# Mutational analysis of a nanobody designed against a lipocalin-like protein

The target is a lipocalin-like domain-containing protein from Flavobacteriaceae.

Target sequence: MKTIKLINILLVVLFTFSCSSDDHCSDSSLPTTLDLLTSGTWYLESVSYDIITACEKETSIDFMADGSAIIKGTDESLDGCVLLEVVNTTYTLVGSTININLIDDNLLGVITYDASLQTLILTENGGGLITFDKIQG

Starting nanobody, numbered sequentially along the chain: EVQLVESGGGLVQPGGSLRLSCAASGRTSSLLSIGWFRQAPGQEREFVALIRLRSGSTDYSDSAKGRFTISRDNAKNTVYLQMNSLKPEDTGVYFCAAKEDVIGPPSYWGQGTQVTVSS

In silico complex, binder last:
């Protein structure tokens, strides 16, 4: 009878960073806003001005580094949740300010990231919040 | 390309009822939902209710739930908001709004209709 428990020691590597007194340094280990946007598919999670269903949370956006984007919109029908449309479009990003082109409109705002929730938050120019995460549904 | 026209607003006593109508015209086949928002003087516009056009499912704000009912007449491209048990805090301009894009706020807005609840 064998009972061998391998205890994996998790090595916690603490990195200390030192900046000069000149106020700014960049740490190449931290993701940029572009890195976060292009890190895979983002799924709609919530909006501050509306109530969305589990089906509507399957709506997704993929950002590509070349400034293109693919939006896959889902909606409920009598036959269940369906892929309603695929929109091939573009976006621009200046710092954390994003402008996503929609069919007859655009979505303009500021991207922030909550690392604890793995959530992108778009704060629209009118004050609305649109939240995306990595979880389909 | 979509026009929304509200009607049915007015002055009513507390506890009374009103029925708002939103007539949609133009390229309405692309719409995903139609809903109602309201704005009291000095306040931000707030969500009241919506109906999803493909499924017929509805959602309401906490303040509307139990008192208001959103419904649709498919033949007339008209959405209704039945408002019962009205309170003074329901006073404001009620806007019909329609969503066309799967991400983002409503794309089309009506001009609004005034609802005043006072004794």
């Amino acid at each position: 009878m064998k009972t061998i428990k391998l205890i994996n020691i998790l090595l916690v590597v603490l990195f200390t960073f030192s900046c000069s007194s000149d106020d700014h340094c960049s740490d190449s280990s931290l993701p940029t806003t572009l890195d976060l946007l292009t890190s895979g598919t983002w799924y709609l999670e919530s909006v501050s001005y509306d109530i969305i269903t589990a089906c509507e949370k399957e709506t997704s956006i993929d950002f590509m580094a070349d400034g293109s984007a693919i939006i896959k919109g889902t909606d409920e029908s009598l036959d269940g949740c369906v892929l309603l449309e695929v929109v091939n479009t573009t976006y621009t990003l200046v710092g954390s300010t994003i402008n996503i082109n929609l069919i007859d409109d655009n979505l303009l705002g500021v991207i922030t990231y909550d690392a604890s929730l793995q959530t992108l938050i778009l704060t629209e120019n009118g004050g609305g919040l649109i939240t995306f995460d990595k979880i389909q549904g | 390309e979509v026009q929304l026209v509200e009607s049915g607003g007015g002055l009513v006593q507390p506890g009374g009822s009103l029925r708002l109508s939103c007539a949609a015209s133009g390229r309405t086949s692309s719409l995903l939902s139609i809903g109602w928002f309201r704005q009291a003087p000095g306040q931000e516009r707030e969500f009241v209710a919506l109906i999803r056009l493909r499924s017929g499912s509805t959602d309401y704000s906490d303040s509307a739930k139990g008192r208001f009912t959103i419904s649709r007449d498919n033949a007339k491209n008209t959405v209704y908001l039945q408002m019962n048990s009205l309170k003074p805090e329901d006073t404001g301009v009620y806007f019909c709004a329609a969503k066309e894009d799967v991400i983002g706020p409503p794309s089309y807005w009506g001009q609004g209709t005034q609802v005043t609840v006072s004794s």

All structures and binding effects described here are inferred by computation, not observed in experiments.

## 1. R54Y+P105Y

The binder's Arg54, in CDR2, rests against target Asp75 and Leu84, and its Pro105, in CDR3, against target Tyr49. All told, the variant is predicted to bind much more weakly. It has no reliable modelled complex, and neither mutation can be singled out.

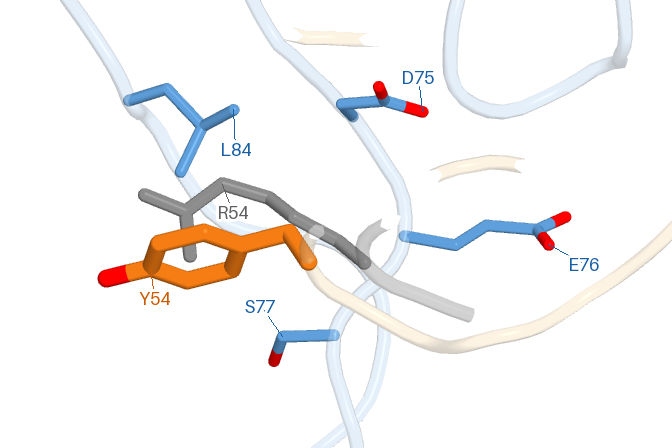
R54Y beside target Asp75, Glu76, Ser77 and Leu84, with the old side chain gray, the new one orange and target residues blue. In every panel, a dashed line is a polar contact in that particular model; the text follows the consensus of the predictions, so the two can differ.

## 2. R54Y+E100R

Here R54Y accompanies a mutation of CDR3 Glu100, which sits near the like-charged target Asp104. Relative to the parent sequence, the pair greatly strengthens the predicted association, and this candidate becomes the parent.

Tyr54 meets target Ser77 and Leu84, while Arg100 forms a salt bridge with target Glu85 and contacts Ile103 and Asp104. Exchanging repulsion for attraction plausibly helps, although the two contributions are not separated.

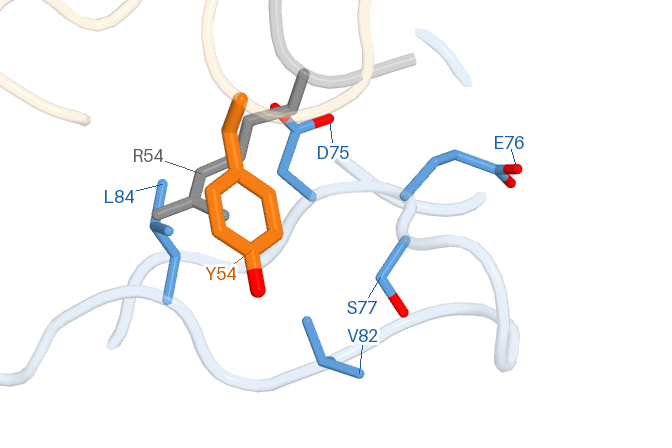
R54Y among target Asp75, Ser77, Val82 and Leu84.

## 3. V102I

Val102, in CDR3, touches target Ile71 and Gly73. The mutation is annotated as roughly neutral for predicted affinity, and the parent stays. Isoleucine also reaches target Glu85, but the neighboring binder Ile103 trades target Thr59 and Phe132 for Leu102, so gains and losses may cancel.

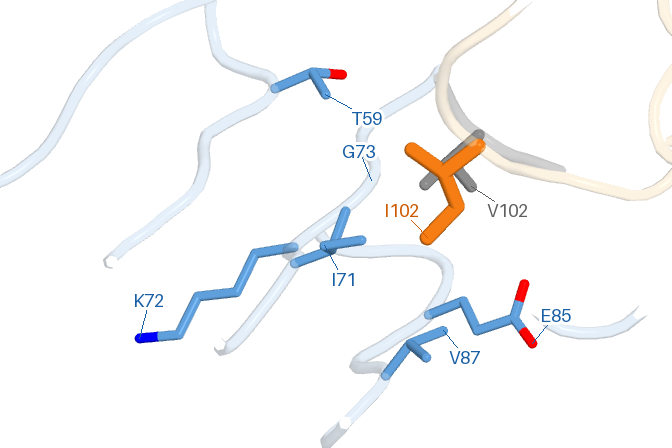
V102I near target Ile71, Gly73 and Glu85.

## 4. I103L+Y108D

In the binder's CDR3, Ile103 nestles among target Thr59, Ile71, Leu107 and Phe132, and Tyr108 hydrogen-bonds to target Asp104. The computed binding verdict is strongly unfavorable, with no dependable placement of the nanobody. Leucine may fit the hydrophobic site poorly, or the new aspartate may repel Asp104.

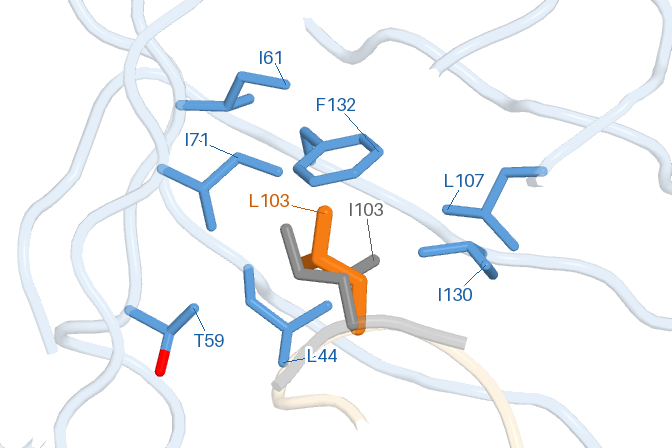
I103L surrounded by target Thr59, Ile71, Leu107 and Phe132.

## 5. L32F+R100Y

Leu32, in CDR1, only grazes target Leu84, whereas Arg100 pairs with target Glu85. The variant is predicted to perform far worse than the parent, and its position on the target is uncertain. Tyrosine cannot supply the salt bridge, a likely cost, though the bulkier Phe32 may also contribute.

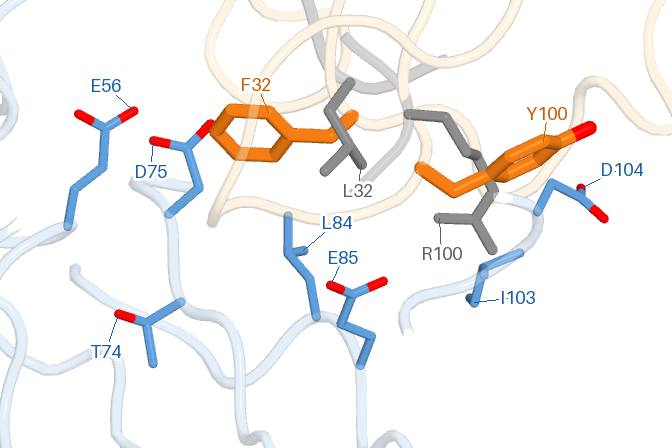
L32F+R100Y with target Leu84, Glu85, Ile103 and Asp104.

## 6. P105T

The binder's Pro105 lies against target Tyr49 and Glu124. The bottom line is poorer predicted binding. Threonine keeps Tyr49 but loses Glu124, and framework Phe47 parts from target Asp50. Proline's ring probably helps shape CDR3, which could also bear on the first candidate's result.

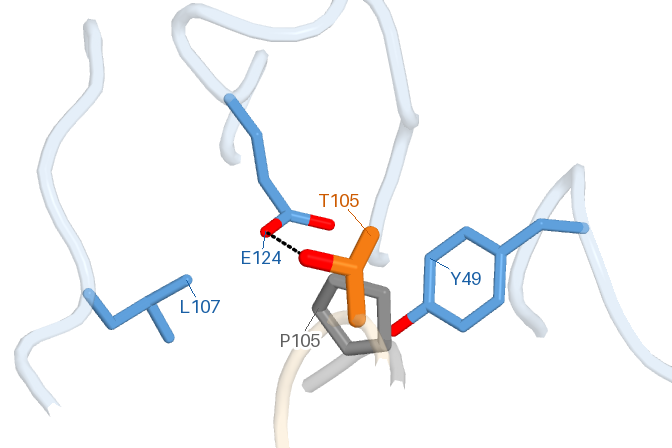
P105T beside target Tyr49, Leu107 and Glu124.

## 7. I103P+Y108M

These mutations replace the binder's Ile103, seated against target Ile71 and Phe132, and Tyr108, the partner of target Asp104. Overall, the variant is expected to bind far more weakly, and no convincing complex emerges. Proline could distort the loop and methionine lacks tyrosine's hydroxyl, so either may be responsible.

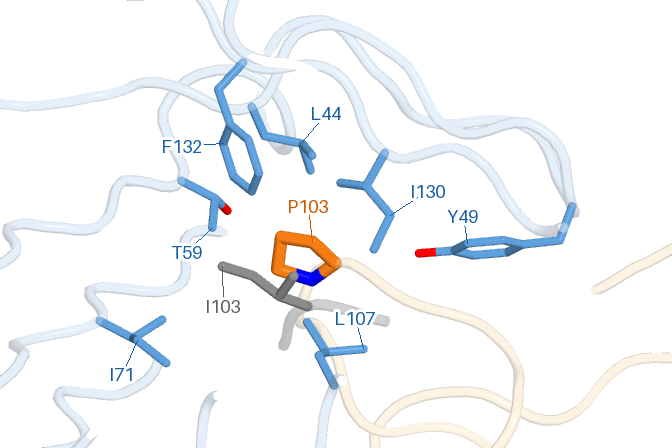
I103P, with the variant laid onto the earlier design's pose, near target Thr59, Ile71, Leu107 and Phe132.

## 8. S55D

Ser55, in CDR2, contacts target Glu76. Compared with the parent, the mutation greatly weakens the modelled association. Asp55 lies against target Leu78 instead, binder Phe47 leaves target Asp50 and Ile51, and binder Leu50 also leaves Asp50. A larger, charged residue beside target Asp75 and Glu76 may displace this whole face of the nanobody.

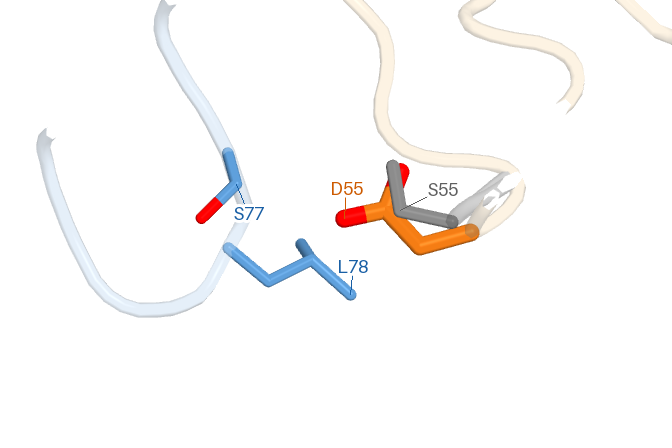
S55D near target Ser77 and Leu78, with the old binder laid onto the new pose.

## 9. D101S

Asp101, in CDR3, touches target Leu102 and Ile103 and hydrogen-bonds to the backbone of target Ile103 and Asp104. The mutation is classed as strongly affinity-reducing in the prediction.

Serine keeps the Leu102 contact and the bond to Ile103, but loses the Ile103 packing and the bond to Asp104. Binder Ser55 gains a bond to the target Glu76 backbone, while binder Leu50 loses target Asp50. Serine may simply be too short to fill the site.

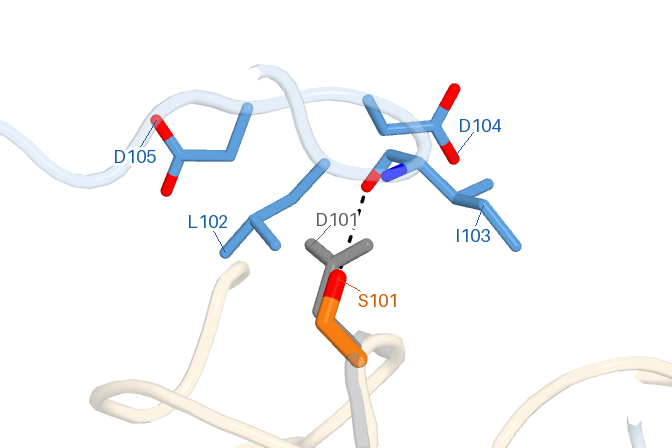
D101S alongside target Leu102, Ile103, Asp104 and Asp105.

## 10. S55R+D59M

In CDR2, Ser55 adjoins target Glu76 and Asp59 adjoins target Ile51. For this pair, the predicted verdict is highly unfavorable, and no binding mode is trustworthy. Arginine complements the local charge but may be too large at position 55, although an effect of Met59 cannot be excluded.

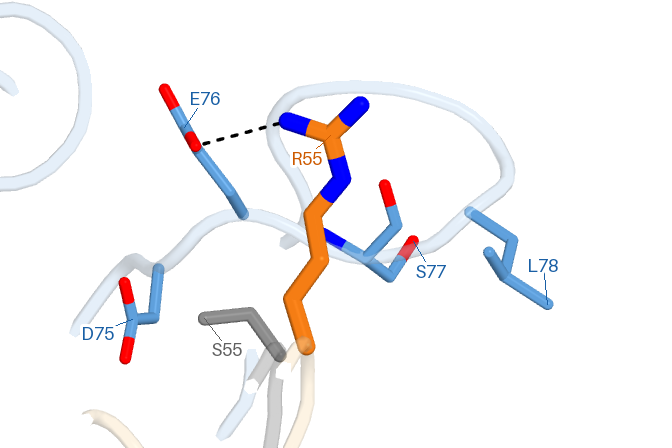
S55R near target Asp75, Glu76, Ser77 and Leu78.

## 11. R100L

The binder's Arg100 bridges to target Glu85 and leans on target Ile103 and Asp104. In the model, the variant fares much worse than the parent and finds no reliable orientation. This single mutation isolates the arginine's importance and suggests that a hydrophobic chain cannot replace its charge and reach.

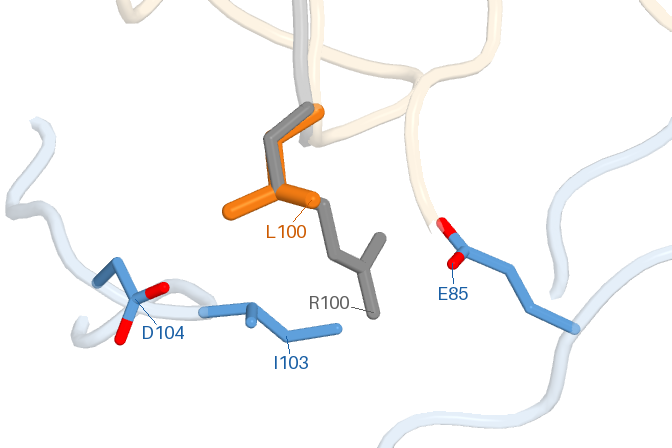
R100L facing target Glu85, Ile103 and Asp104.

## 12. S29F+R100E

Ser29, in CDR1, has no persistent target contact, while Arg100, the partner of target Glu85, reverts to its starting identity. The net result is much poorer predicted binding, without a credible complex. Glutamate probably restores repulsion, but the starting design could be placed on the target with Glu100, so Phe29 or the combination with Tyr54 may also matter.

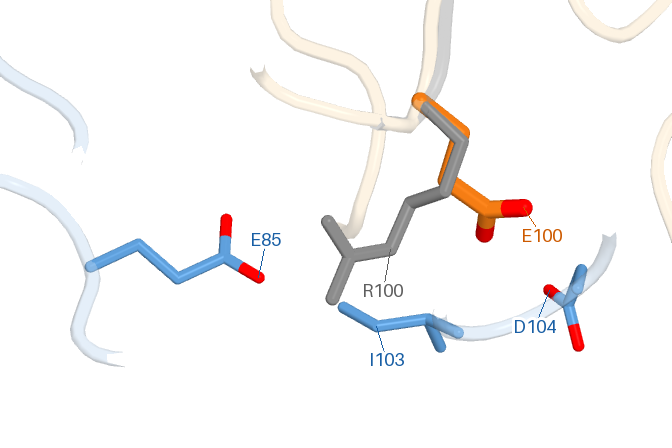
R100E beside target Glu85, Ile103 and Asp104.

## 13. I103F+S107Y

The binder's Ile103 occupies the hydrophobic site around target Ile71 and Phe132, and CDR3 Ser107 hydrogen-bonds to target Asp105. Taken together, the mutations yield far weaker predicted binding and an unresolved arrangement. Either aromatic ring could crowd the interface. Every replacement of binder Ile103 has come with another mutation, so its own cost remains uncertain.

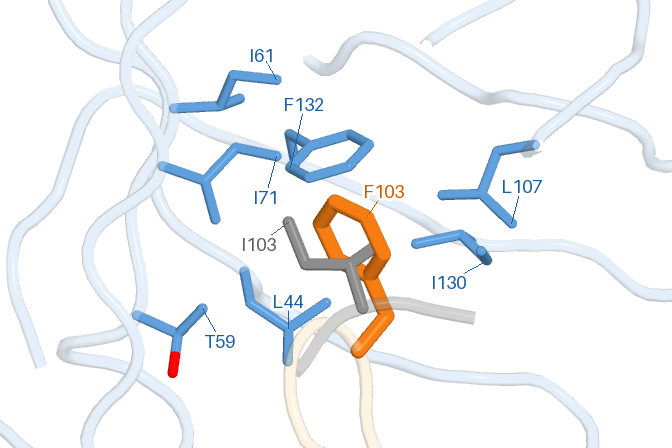
I103F among target Thr59, Ile71, Leu107 and Phe132.

## 14. G104A

Gly104, in CDR3, makes a backbone hydrogen bond to target Tyr49. Relative to the parent, alanine weakens the computed association.

The bond survives, and nearby binder residues gain contacts, including Pro106 with target Tyr49. However, binder Asp101 loses its packing against target Ile103 and its bond to target Asp104, and binder Ile103 leaves target Thr59. The added methyl group seems to nudge the loop into a poorer fit.

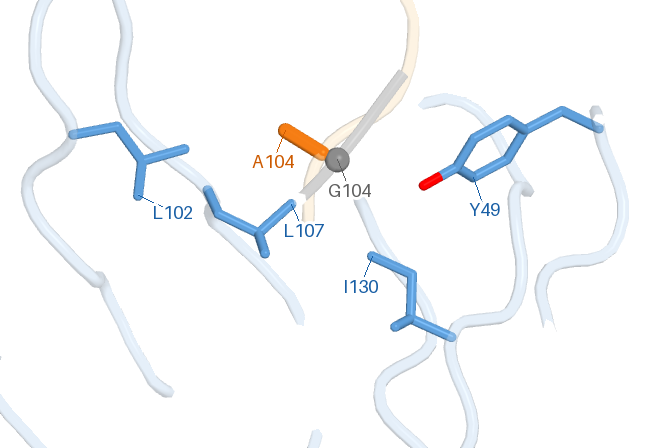
G104A near target Tyr49, Leu102, Leu107 and Ile130.

## 15. D101N

The binder's Asp101 sits against target Leu102 and Ile103, bonding to the backbone of Ile103 and Asp104. The mutation is annotated as enhancing predicted affinity, and this candidate becomes the parent.

Asparagine gives up the Asp104 bond but, unlike serine, preserves the Ile103 packing. Binder Val102 regains target Thr59, while Arg100 loses target Asp104. The likely benefit is keeping aspartate's shape without its charge next to target Asp104 and Asp105.

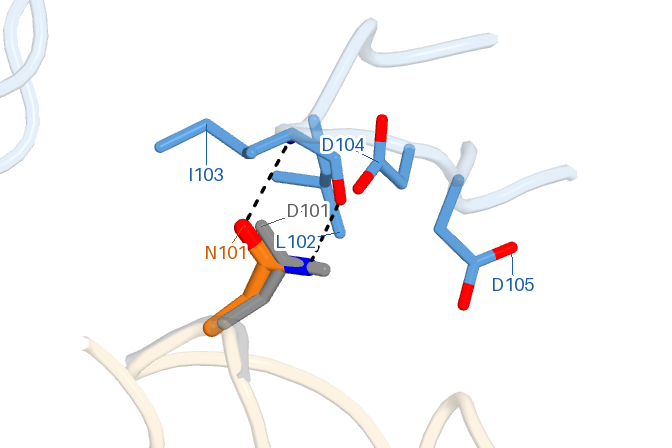
D101N alongside target Leu102, Ile103, Asp104 and Asp105.

## 16. L50R+D59S

In CDR2, Leu50 touches target Asp50 and Asp59 touches target Ile51. The computed binding verdict is favorable, and both mutations are carried forward.

Arg50 forms salt bridges with target Asp50 and Glu56, and Ser59 adds a hydrogen bond to the target Ile51 backbone. Binder Arg52 and Ser55 now engage target Asp75, although Gly104 loses its bond to target Tyr49 and Pro105 loses target Glu124. Both mutations make the binder less negative against an acidic surface, so either or both may explain the gain.

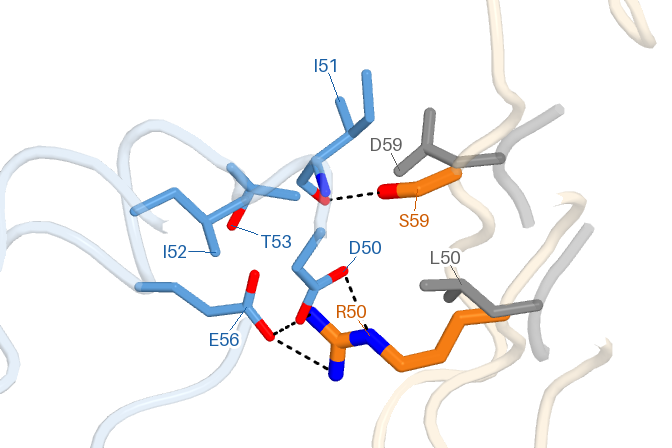
L50R+D59S with target Asp50, Ile51, Thr53 and Glu56.

## The resulting design and the target's preferences

The best design carries L50R+R54Y+D59S+E100R+D101N. It is predicted to bind far better than the starting nanobody, with a confidently modelled interface.

Final sequence: EVQLVESGGGLVQPGGSLRLSCAASGRTSSLLSIGWFRQAPGQEREFVARIRLYSGSTSYSDSAKGRFTISRDNAKNTVYLQMNSLKPEDTGVYFCAAKRNVIGPPSYWGQGTQVTVSS

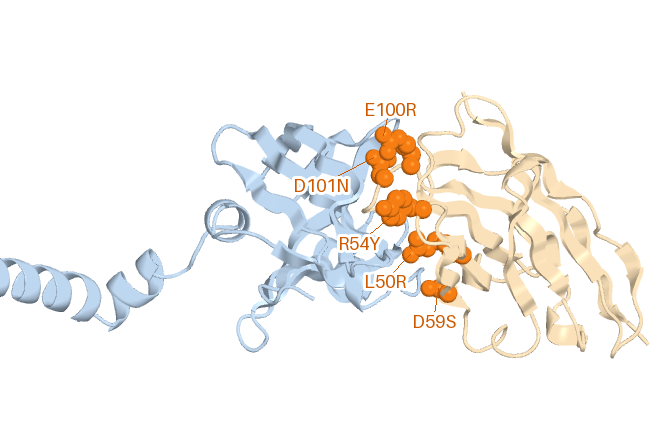
The whole final complex, with the target pale blue, the binder pale orange and side chains that differ from the start as orange spheres.

The predictions favor positive charge placed where it can reach the target's acids: binder Arg100 at Glu85, Arg50 at Asp50 and Glu56, and Arg52 at Glu56. They also favor neutral polar residues, with binder Asn101 and Ser59 bonding to the target backbone, Ser55 to target Asp75, and Ser107 and Tyr108 to target Asp105 and Asp104.

Hydrophobic contacts complete the interface. Binder Phe47 covers target Tyr49 to Ile51, Tyr54 meets target Val82 and Leu84, and binder Ile103 sits against target Ile71 and Phe132. Position 102 accepts valine or isoleucine, while Gly104 and Pro105 appear to maintain the shape of CDR3.

The predictions disfavor removing Arg100, placing aspartate at position 55, shortening residue 101 to serine, and altering Gly104 or Pro105. Replacing binder Ile103 or putting arginine at position 55 also looks risky, although that evidence comes only from paired mutations.